Substitutions in a minibinder directed against multiubiquitin

The target was multiubiquitin from Bradyrhizobium erythrophlei.

Target sequence: MEHLNHENDHGGERREFTIKIAVNGVADEWHHHRITYEEVVALAFPTGPTGGDVRYSVSWTKPDGQEGSLRPGHSIDVVKDMEFDVRNTDKS

Starting minibinder sequence: QKKAKKAAKAKKLSPKDRVKYLRRLLKFYKRRYRKQARYYREDAAEIRRKGKKSPDRIRNLRNMGNYNRKLKAKIRRLRRALRAAIRAARRQ

Modelled complex:
């Protein structure tokens, strides 16, 4: 982003720890082994309200069909093609 | 580029293994589409009931709609590929 490091492929795996994911239907690349609830929410709503007043539910789906949720303050291993759904849970 | 992608991987499989792979992919994308279509309808209804609250929610809904169209198209392509793979497997 600061794009300075345009990742230009130094090739090998060193830098390319990159895993393709999608958040609310938008494709993205993740560069770490794990991702936190807060990071997923920020991908979904980069300019929207965040913080303690706003609550989001985060669920994930892996390509093998496994599904689950991710709670605030927790993280999960990222696998290729994992998809996250971030929904505002404010309405009742 | 040429076969470094998923298509290249499927192409290396025997016809029977390709059928199995495509069925697994199709099952995954059909479940994904069904869930995403439900989420889209729920979120659209909420925005309608409460008015258009924030630009992030409106943008997110639009992204989900675009993704749902892409999922539908992907499912159609996978169904065609699966039929072709089944025919190829019958020739063995």
């Amino acid at each position: 982003m600061e794009h300075l490091n345009h990742e230009n492929d130094h090739g090998g795996e060193r830098r390319e720890f990159t895993i393709k994911i999608a958040v609310n239907g938008v494709a993205d690349e993740w560069h770490h082994h794990r991702i936190t609830y807060e990071e997923v929410v920020a991908l979904a709503f980069p300019t929207g309200p965040t913080g303690g007043d706003v609550r989001y539910s985060v669920s994930w789906t892996k390509p093998d069909g496994q599904e689950g949720s991710l709670r605030p303050g927790h993280s999960i291993d990222v696998v290729k093609d994992m998809e996250f759904d971030v929904r505002n849970t404010d309405k009742s | 580029q040429k076969k470094a992608k998923k298509a290249a991987k499927a192409k290396k499989l025997s016809p029977k293994d390709r059928v199995k792979y495509l069925r697994r992919l199709l099952k995954f994308y059909k479940r994904r589409y069904r869930k995403q279509a439900r989420y889209y309808r729920e979120d659209a209804a909420e925005i309608r009931r409460k008015g258009k609250k924030s630009p992030d929610r409106i943008r997110n809904l639009r992204n989900m709609g675009n993704y749902n169209r892409k999922l539908k198209a992907k499912i159609r392509r996978l169904r065609r590929a699966l039929r072709a793979a089944i025919r190829a497997a019958r020739r063995q």

All structures and changes in binding described here were predicted by computation, and none was observed experimentally.

1. N60M, compared with the starting design, was predicted to reduce affinity for the target greatly. Asn60, in helix 3 of the binder, had hydrogen-bonded to the target's Asn24 and packed against both that residue and Phe45. With methionine, the binder could not be placed reliably on the target. The loss of a compact amide able to form this hydrogen bond was a plausible cause, and the starting sequence remained the working design.

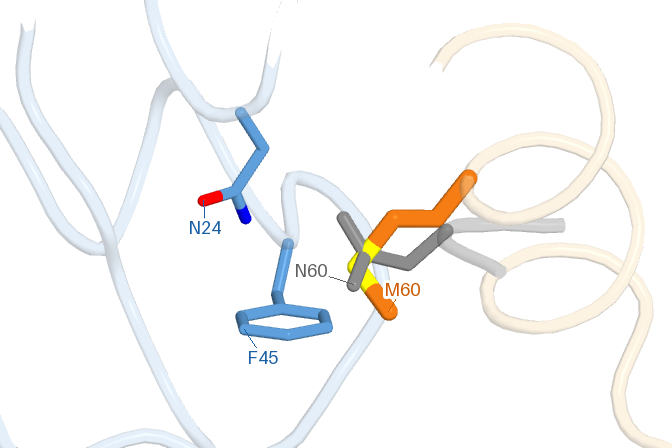
N60M beside target residues Asn24 and Phe45, with the old side chain in gray, the new one in orange and the target's residues in blue. The close-ups each come from a single predicted structure, whose polar contacts are dashed; a bond that most other predictions lack is treated as absent in the text.

2. Against the target, K2T and Q36M together made for a better predicted binder. In a binder loop, Lys2 had lacked a stable partner, whereas Thr2 lay against the target's Asp81 and hydrogen-bonded to it. In helix 2, Gln36 had hydrogen-bonded to the target's Asp85, which Met36 only grazed. The binder's Lys35 meanwhile left target Glu67 for a salt bridge with Asp85 and a hydrogen bond to Ser59. Methionine may have freed the carboxylate for a charged partner, although neither substitution was tested alone. This mutant became the working design.

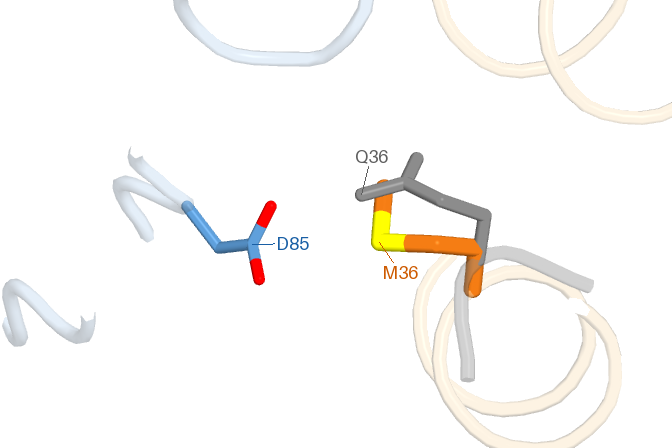
Q36M shown with the target's Asp85.

3. Modelled binding deteriorated sharply after R32Y. From helix 2, the binder's Arg32 had formed salt bridges with target Glu83 and Asp85 and a hydrogen bond to Thr61, while the mutant had no well-defined binding mode. Tyrosine lacks the positive charge that complements these carboxylates, which probably accounted for the loss. Arginine was retained.

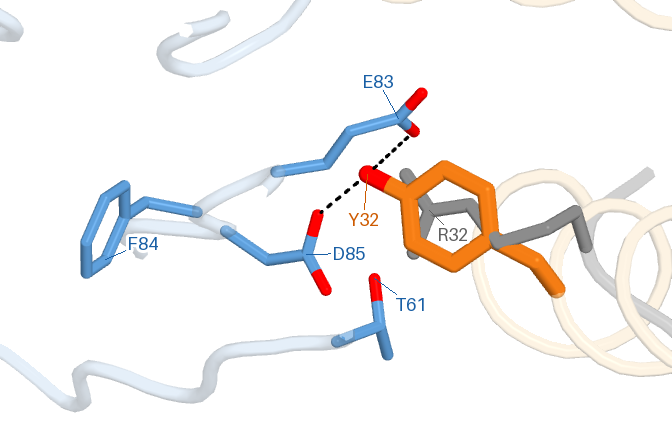
R32Y among target residues Thr61, Glu83, Phe84 and Asp85.

4. The computed affinity of the R32K and D56S mutant came out far behind that of the working design, and its placement was uncertain. Asp56, in binder helix 3, had rested on the target's Phe45 and Thr47, hydrogen-bonding to the Thr47 side chain and the backbone of Thr47 and Gly48. Serine may have been too short to reach this loop, while lysine kept the charge of binder Arg32 without its broad guanidinium group. Either substitution could have been responsible, and neither was kept.

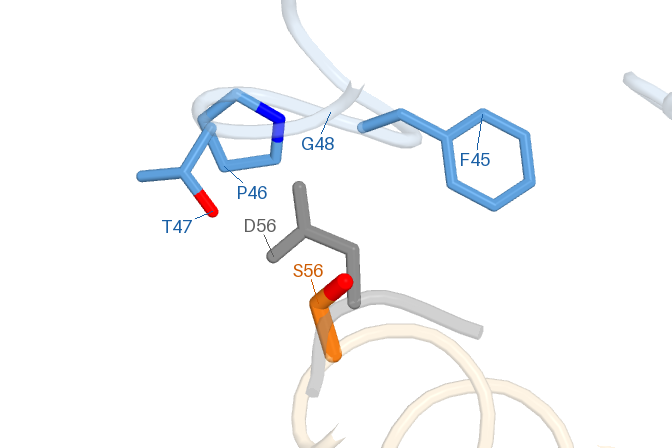
D56S laid onto the earlier design's pose, beside target Phe45, Pro46, Thr47 and Gly48.

5. It appeared that R31N with R32L left predicted affinity much lower. These helix 2 substitutions removed the charges that had paired binder Arg31 with target Glu67, and binder Arg32 with target Glu83 and Asp85. No dependable complex emerged, and the mutant was discarded. Given the result for R32Y, losing Arg32 might have sufficed, so the importance of Arg31 remained unresolved.

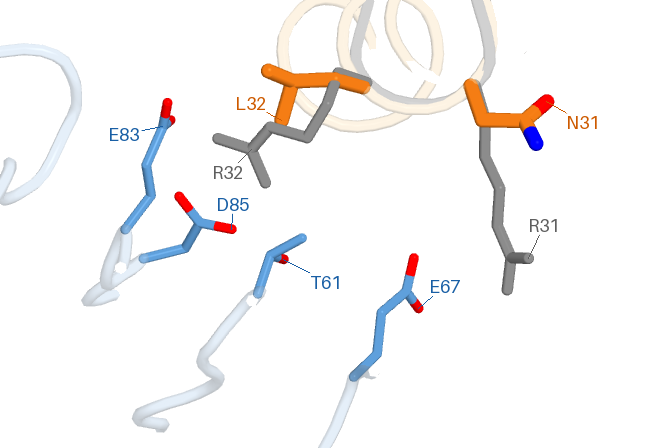
R31N and R32L superimposed on the earlier pose, with target Thr61, Glu67, Glu83 and Asp85.

6. E46W, D56Q and R57N, compared with the working design, were predicted to reduce affinity severely. The binder's Glu46 (helix 2) had only brushed target Asn88 and Asp90, and its Arg57 (helix 3) had been similarly marginal at target Phe45 and Asn88. The mutant had no trustworthy bound arrangement and was dropped. Disturbance of the hydrogen bonds made by binder Asp56 was a reasonable suspicion, but the other substitutions, particularly the bulky tryptophan, could not be excluded.

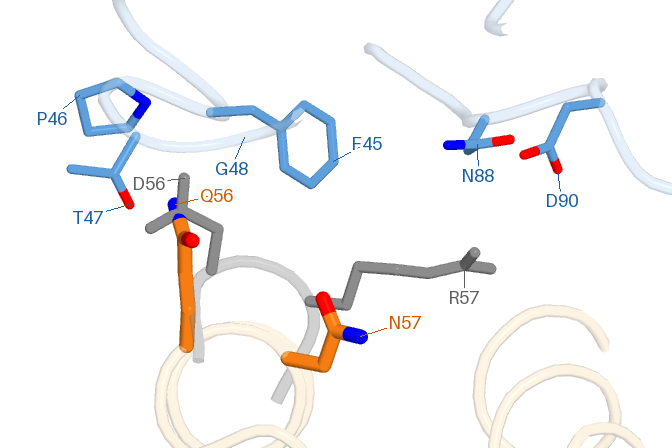
D56Q and R57N laid onto the earlier pose, near the target's Phe45 to Gly48 loop, Asn88 and Asp90.

7. Against the target, D43W, R57I and Y67Q made for an essentially unchanged binder in the predictions. In binder helix 2, Asp43 had formed a salt bridge with target Arg87; Trp43 instead packed against Phe45, Arg87 and Asn88 and hydrogen-bonded to Asn88. In helix 3, Ile57 stayed as peripheral as the arginine, and Gln67 reproduced the tyrosine's contact with target Gly25 and its hydrogen bond to Glu83. Binder Lys35 returned to target Glu67, and binder Thr2 lost its hydrogen bond. Aromatic packing may have offset the missing interactions, but the substitutions were not carried forward.

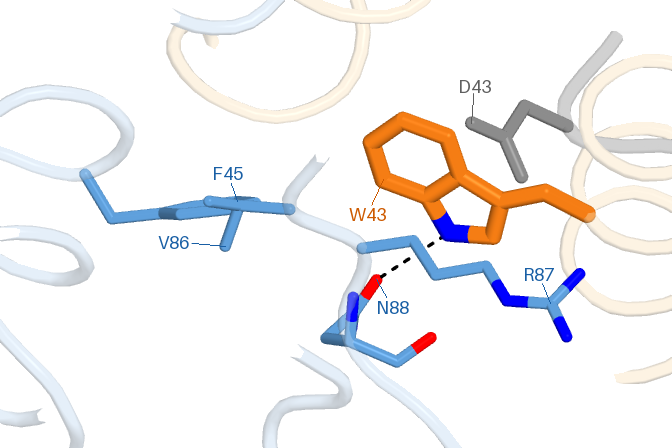
D43W with target residues Phe45, Val86, Arg87 and Asn88.

8. Predicted binding deteriorated greatly after Y39E. The ring of Tyr39, in binder helix 2, had lain across the target's Asp85 and Arg87, whereas the mutant could not be positioned with any certainty. Glutamate might in principle have paired with Arg87, but it removed a broad packing surface and probably brought negative charge close to Asp85. Tyrosine was kept.

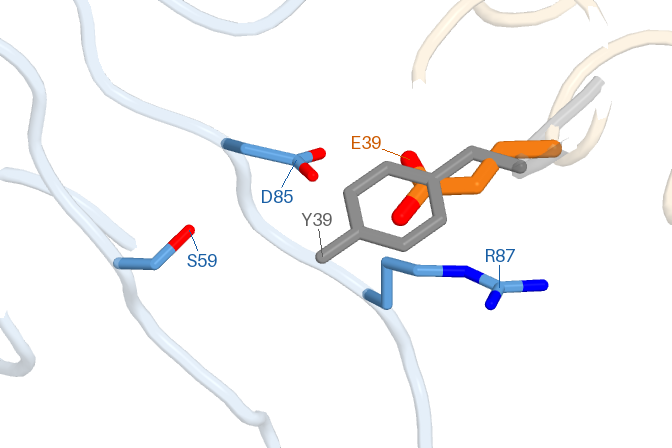
Y39E near the target's Ser59, Asp85 and Arg87.

9. The modelled affinity of the F28I, R57A and Y67K mutant came out behind that of the working design. Binder Phe28, in helix 2, had packed against target Thr61 and Gly65, but Ile28 made no persistent contact, and Ala57 only skimmed target Phe45. Binder Lys67 still met target Gly25 and formed salt bridges with Glu83 and Asp85. However, the binder shifted, losing the salt bridge from its Arg31 and the hydrogen bond from its Lys35. The new ion pairs apparently did not compensate, although no single substitution could be blamed. The mutant was set aside.

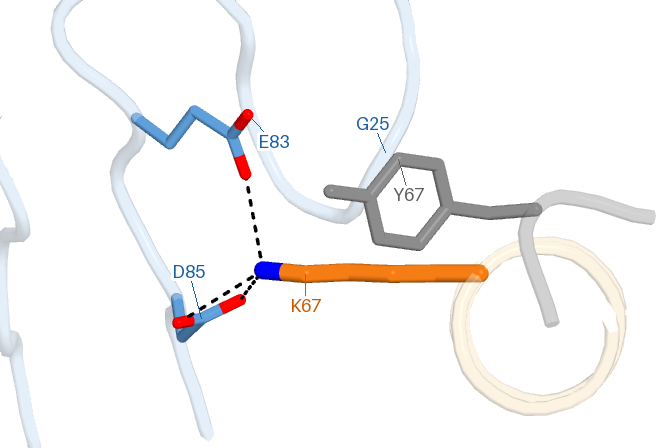
Y67K beside target Gly25, Glu83 and Asp85.

10. K35Q with D56T appeared to leave computed affinity far lower, and no credible complex was obtained. Glutamine could not supply the charge with which binder Lys35, in helix 2, had engaged target Asp85. Threonine, neutral and branched, may also have fitted the target's Thr47 and Gly48 less well than binder Asp56 had. The effects were inseparable, and both substitutions were rejected.

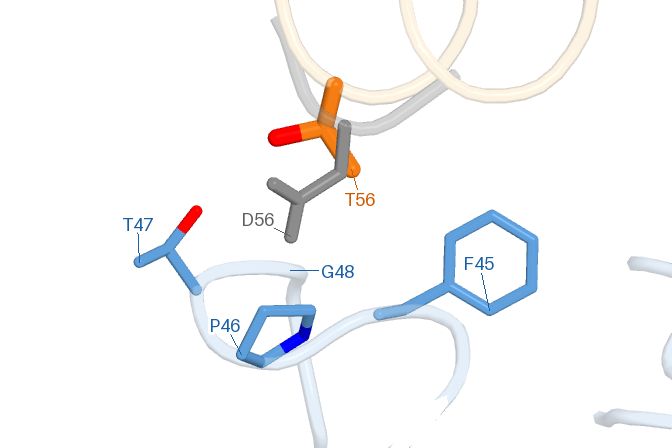
D56T superimposed on the earlier pose, alongside target Phe45, Pro46, Thr47 and Gly48.

11. K35Y, compared with the working design, was predicted to reduce affinity drastically. Binder Lys35 had hydrogen-bonded to target Ser59 while pairing with Asp85, and with tyrosine the bound orientation became indeterminate. This single substitution suggested that the site favored a flexible, positive side chain over a rigid, neutral ring. Lysine therefore stayed.

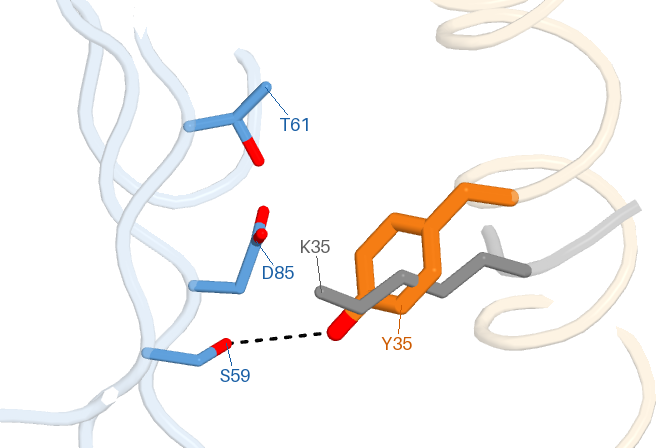
K35Y shown with target Ser59, Thr61 and Asp85.

12. Against the target, E42K made for a better predicted binder. Glu42, in binder helix 2, had formed a salt bridge with target Arg87, whereas Lys42 simply packed against it. Binder Glu46 took over the pairing with Arg87, and binder Arg38 no longer lay close to that like charge. The binder's Lys35 also gained a salt bridge with target Glu67 and its Tyr39 a hydrogen bond to target Ser59, although its Asn60 lost packing. The benefit may have come from this wider rearrangement, since the direct contact did not explain it. The mutant became the working design.

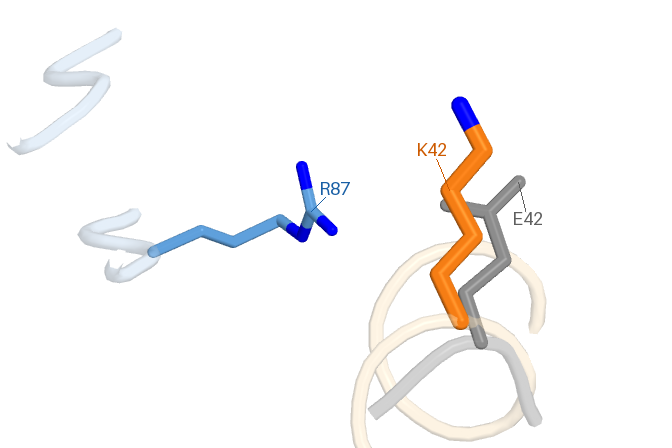
E42K next to the target's Arg87.

13. Computed binding deteriorated steeply after F28I and R32Y. In helix 2, binder Phe28 had covered target Thr61, Pro63 and Gly65, while binder Arg32 had bridged target Glu83 and Asp85. The mutant gave no reliable binding geometry and was not retained. Because R32Y alone had behaved similarly, the missing charge was probably explanation enough.

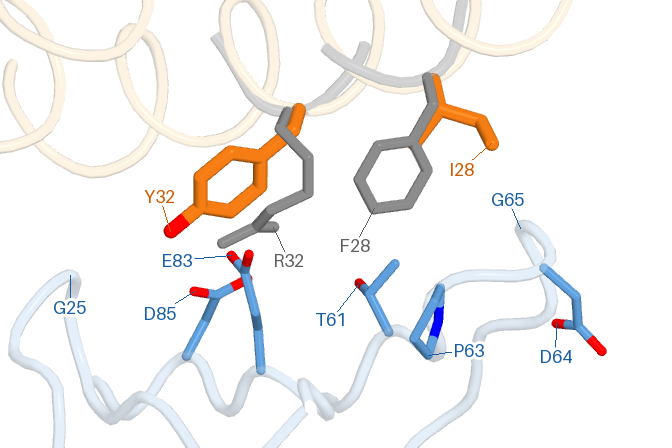
F28I and R32Y laid onto the earlier pose, with target residues including Thr61, Pro63, Gly65, Glu83 and Asp85.

14. The predicted affinity of the K5E, M64I and I86V mutant came out ahead of that of the working design. Lys5, in binder helix 1, had sat near the like charge of target Lys80, which Glu5 touched only lightly. In helix 3, Ile64 packed against target Asn24 as methionine had, and position 86 made no lasting contact with either side chain. Binder Arg32 regained its hydrogen bond to target Thr61, binder Met36 moved from target Asn24 onto Asp85, and binder Lys35 released target Glu67. Relief of repulsion and adjusted packing were both possible contributors. All three substitutions entered the working design.

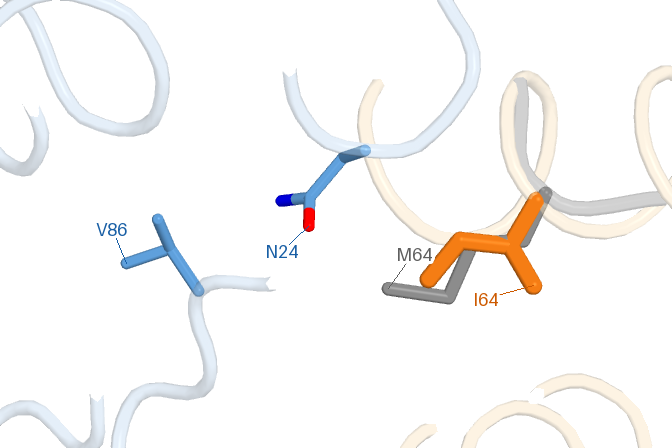
M64I beside the target's Asn24 and Val86.

15. R24K, R32Y and K70R seemed to leave modelled affinity much lower, with no convincing placement on the target. Neither Arg24 in binder helix 2 nor Lys70 in helix 3 had held a consistent contact, and both substitutions conserved charge. The likeliest cause was again the removal of binder Arg32 from target Thr61, Glu83 and Asp85. The working design was unchanged.

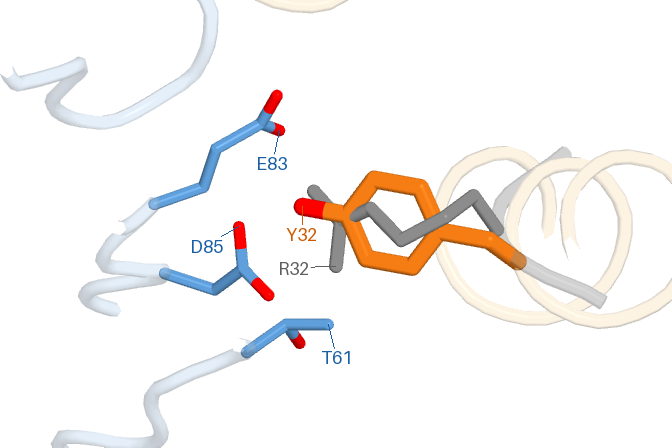
R32Y superimposed on the earlier pose, near target Thr61, Glu83 and Asp85.

16. K42E with S54N, compared with the working design, was predicted to roughly preserve affinity. Binder Glu42 kept the lysine's packing against target Arg87 and restored the salt bridge, but binder Arg38 again approached that arginine. Position 54, in a binder loop, had no regular partner before or after. Attraction and repulsion may have balanced, and the earlier advantage of lysine may have depended on the surrounding sequence or been masked by S54N. Neither substitution was adopted.

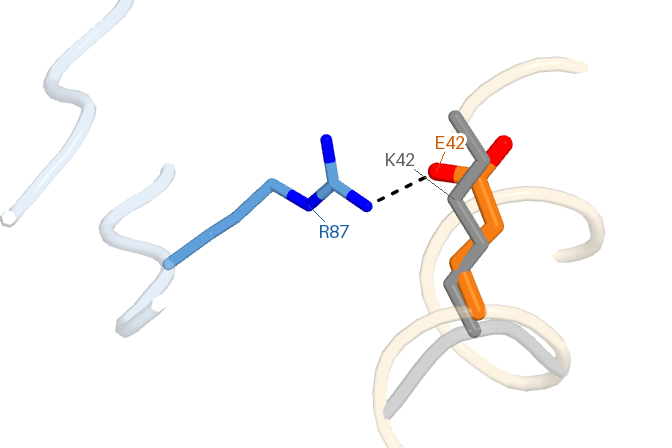
K42E shown with target Arg87.

The best design overall was mutant 14, which carried K2T, K5E, Q36M, E42K, M64I and I86V. It was predicted to bind far better than the starting design, and its interface was modelled with confidence.

Final minibinder sequence: QTKAEKAAKAKKLSPKDRVKYLRRLLKFYKRRYRKMARYYRKDAAEIRRKGKKSPDRIRNLRNIGNYNRKLKAKIRRLRRALRAAVRAARRQ

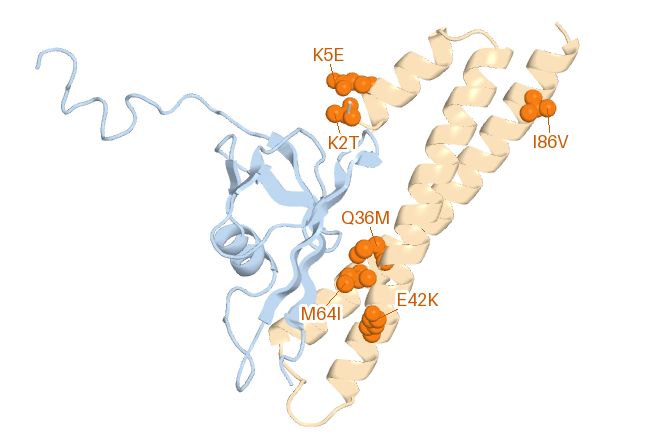
The whole final complex, with the target in pale blue, the binder in pale orange and the side chains that differ from the start as orange spheres.

The predictions favored a binder whose helix 2 presented positive charge and aromatic surface to the target's strands. The clearest preferences were for arginine at binder position 32, facing target Glu83 and Asp85; lysine at 35, reaching target Ser59 and Asp85; and tyrosine at 39, lying across target Asp85 and Arg87. In helix 3, they favored the small amide of Asn60 against target Asn24. Binder Asp56, hydrogen-bonded to the target loop around Thr47, also appeared valuable, as did the ring of binder Phe28 and possibly the charge of Arg31, although these were only ever replaced alongside other residues.

The models allowed more freedom elsewhere in the binder. Hydrophobic side chains were accommodated at 36 and 64, either charge was workable at 42, and Trp43, Ile57 and Gln67 were tolerated together. The predictions argued most strongly against tyrosine at 32 or 35, glutamate at 39 and methionine at 60, and no mutant lacking Arg32 or Asp56 fared well. New salt bridges did not in themselves ensure stronger predicted binding, which seemed to depend on how the neighboring contacts responded.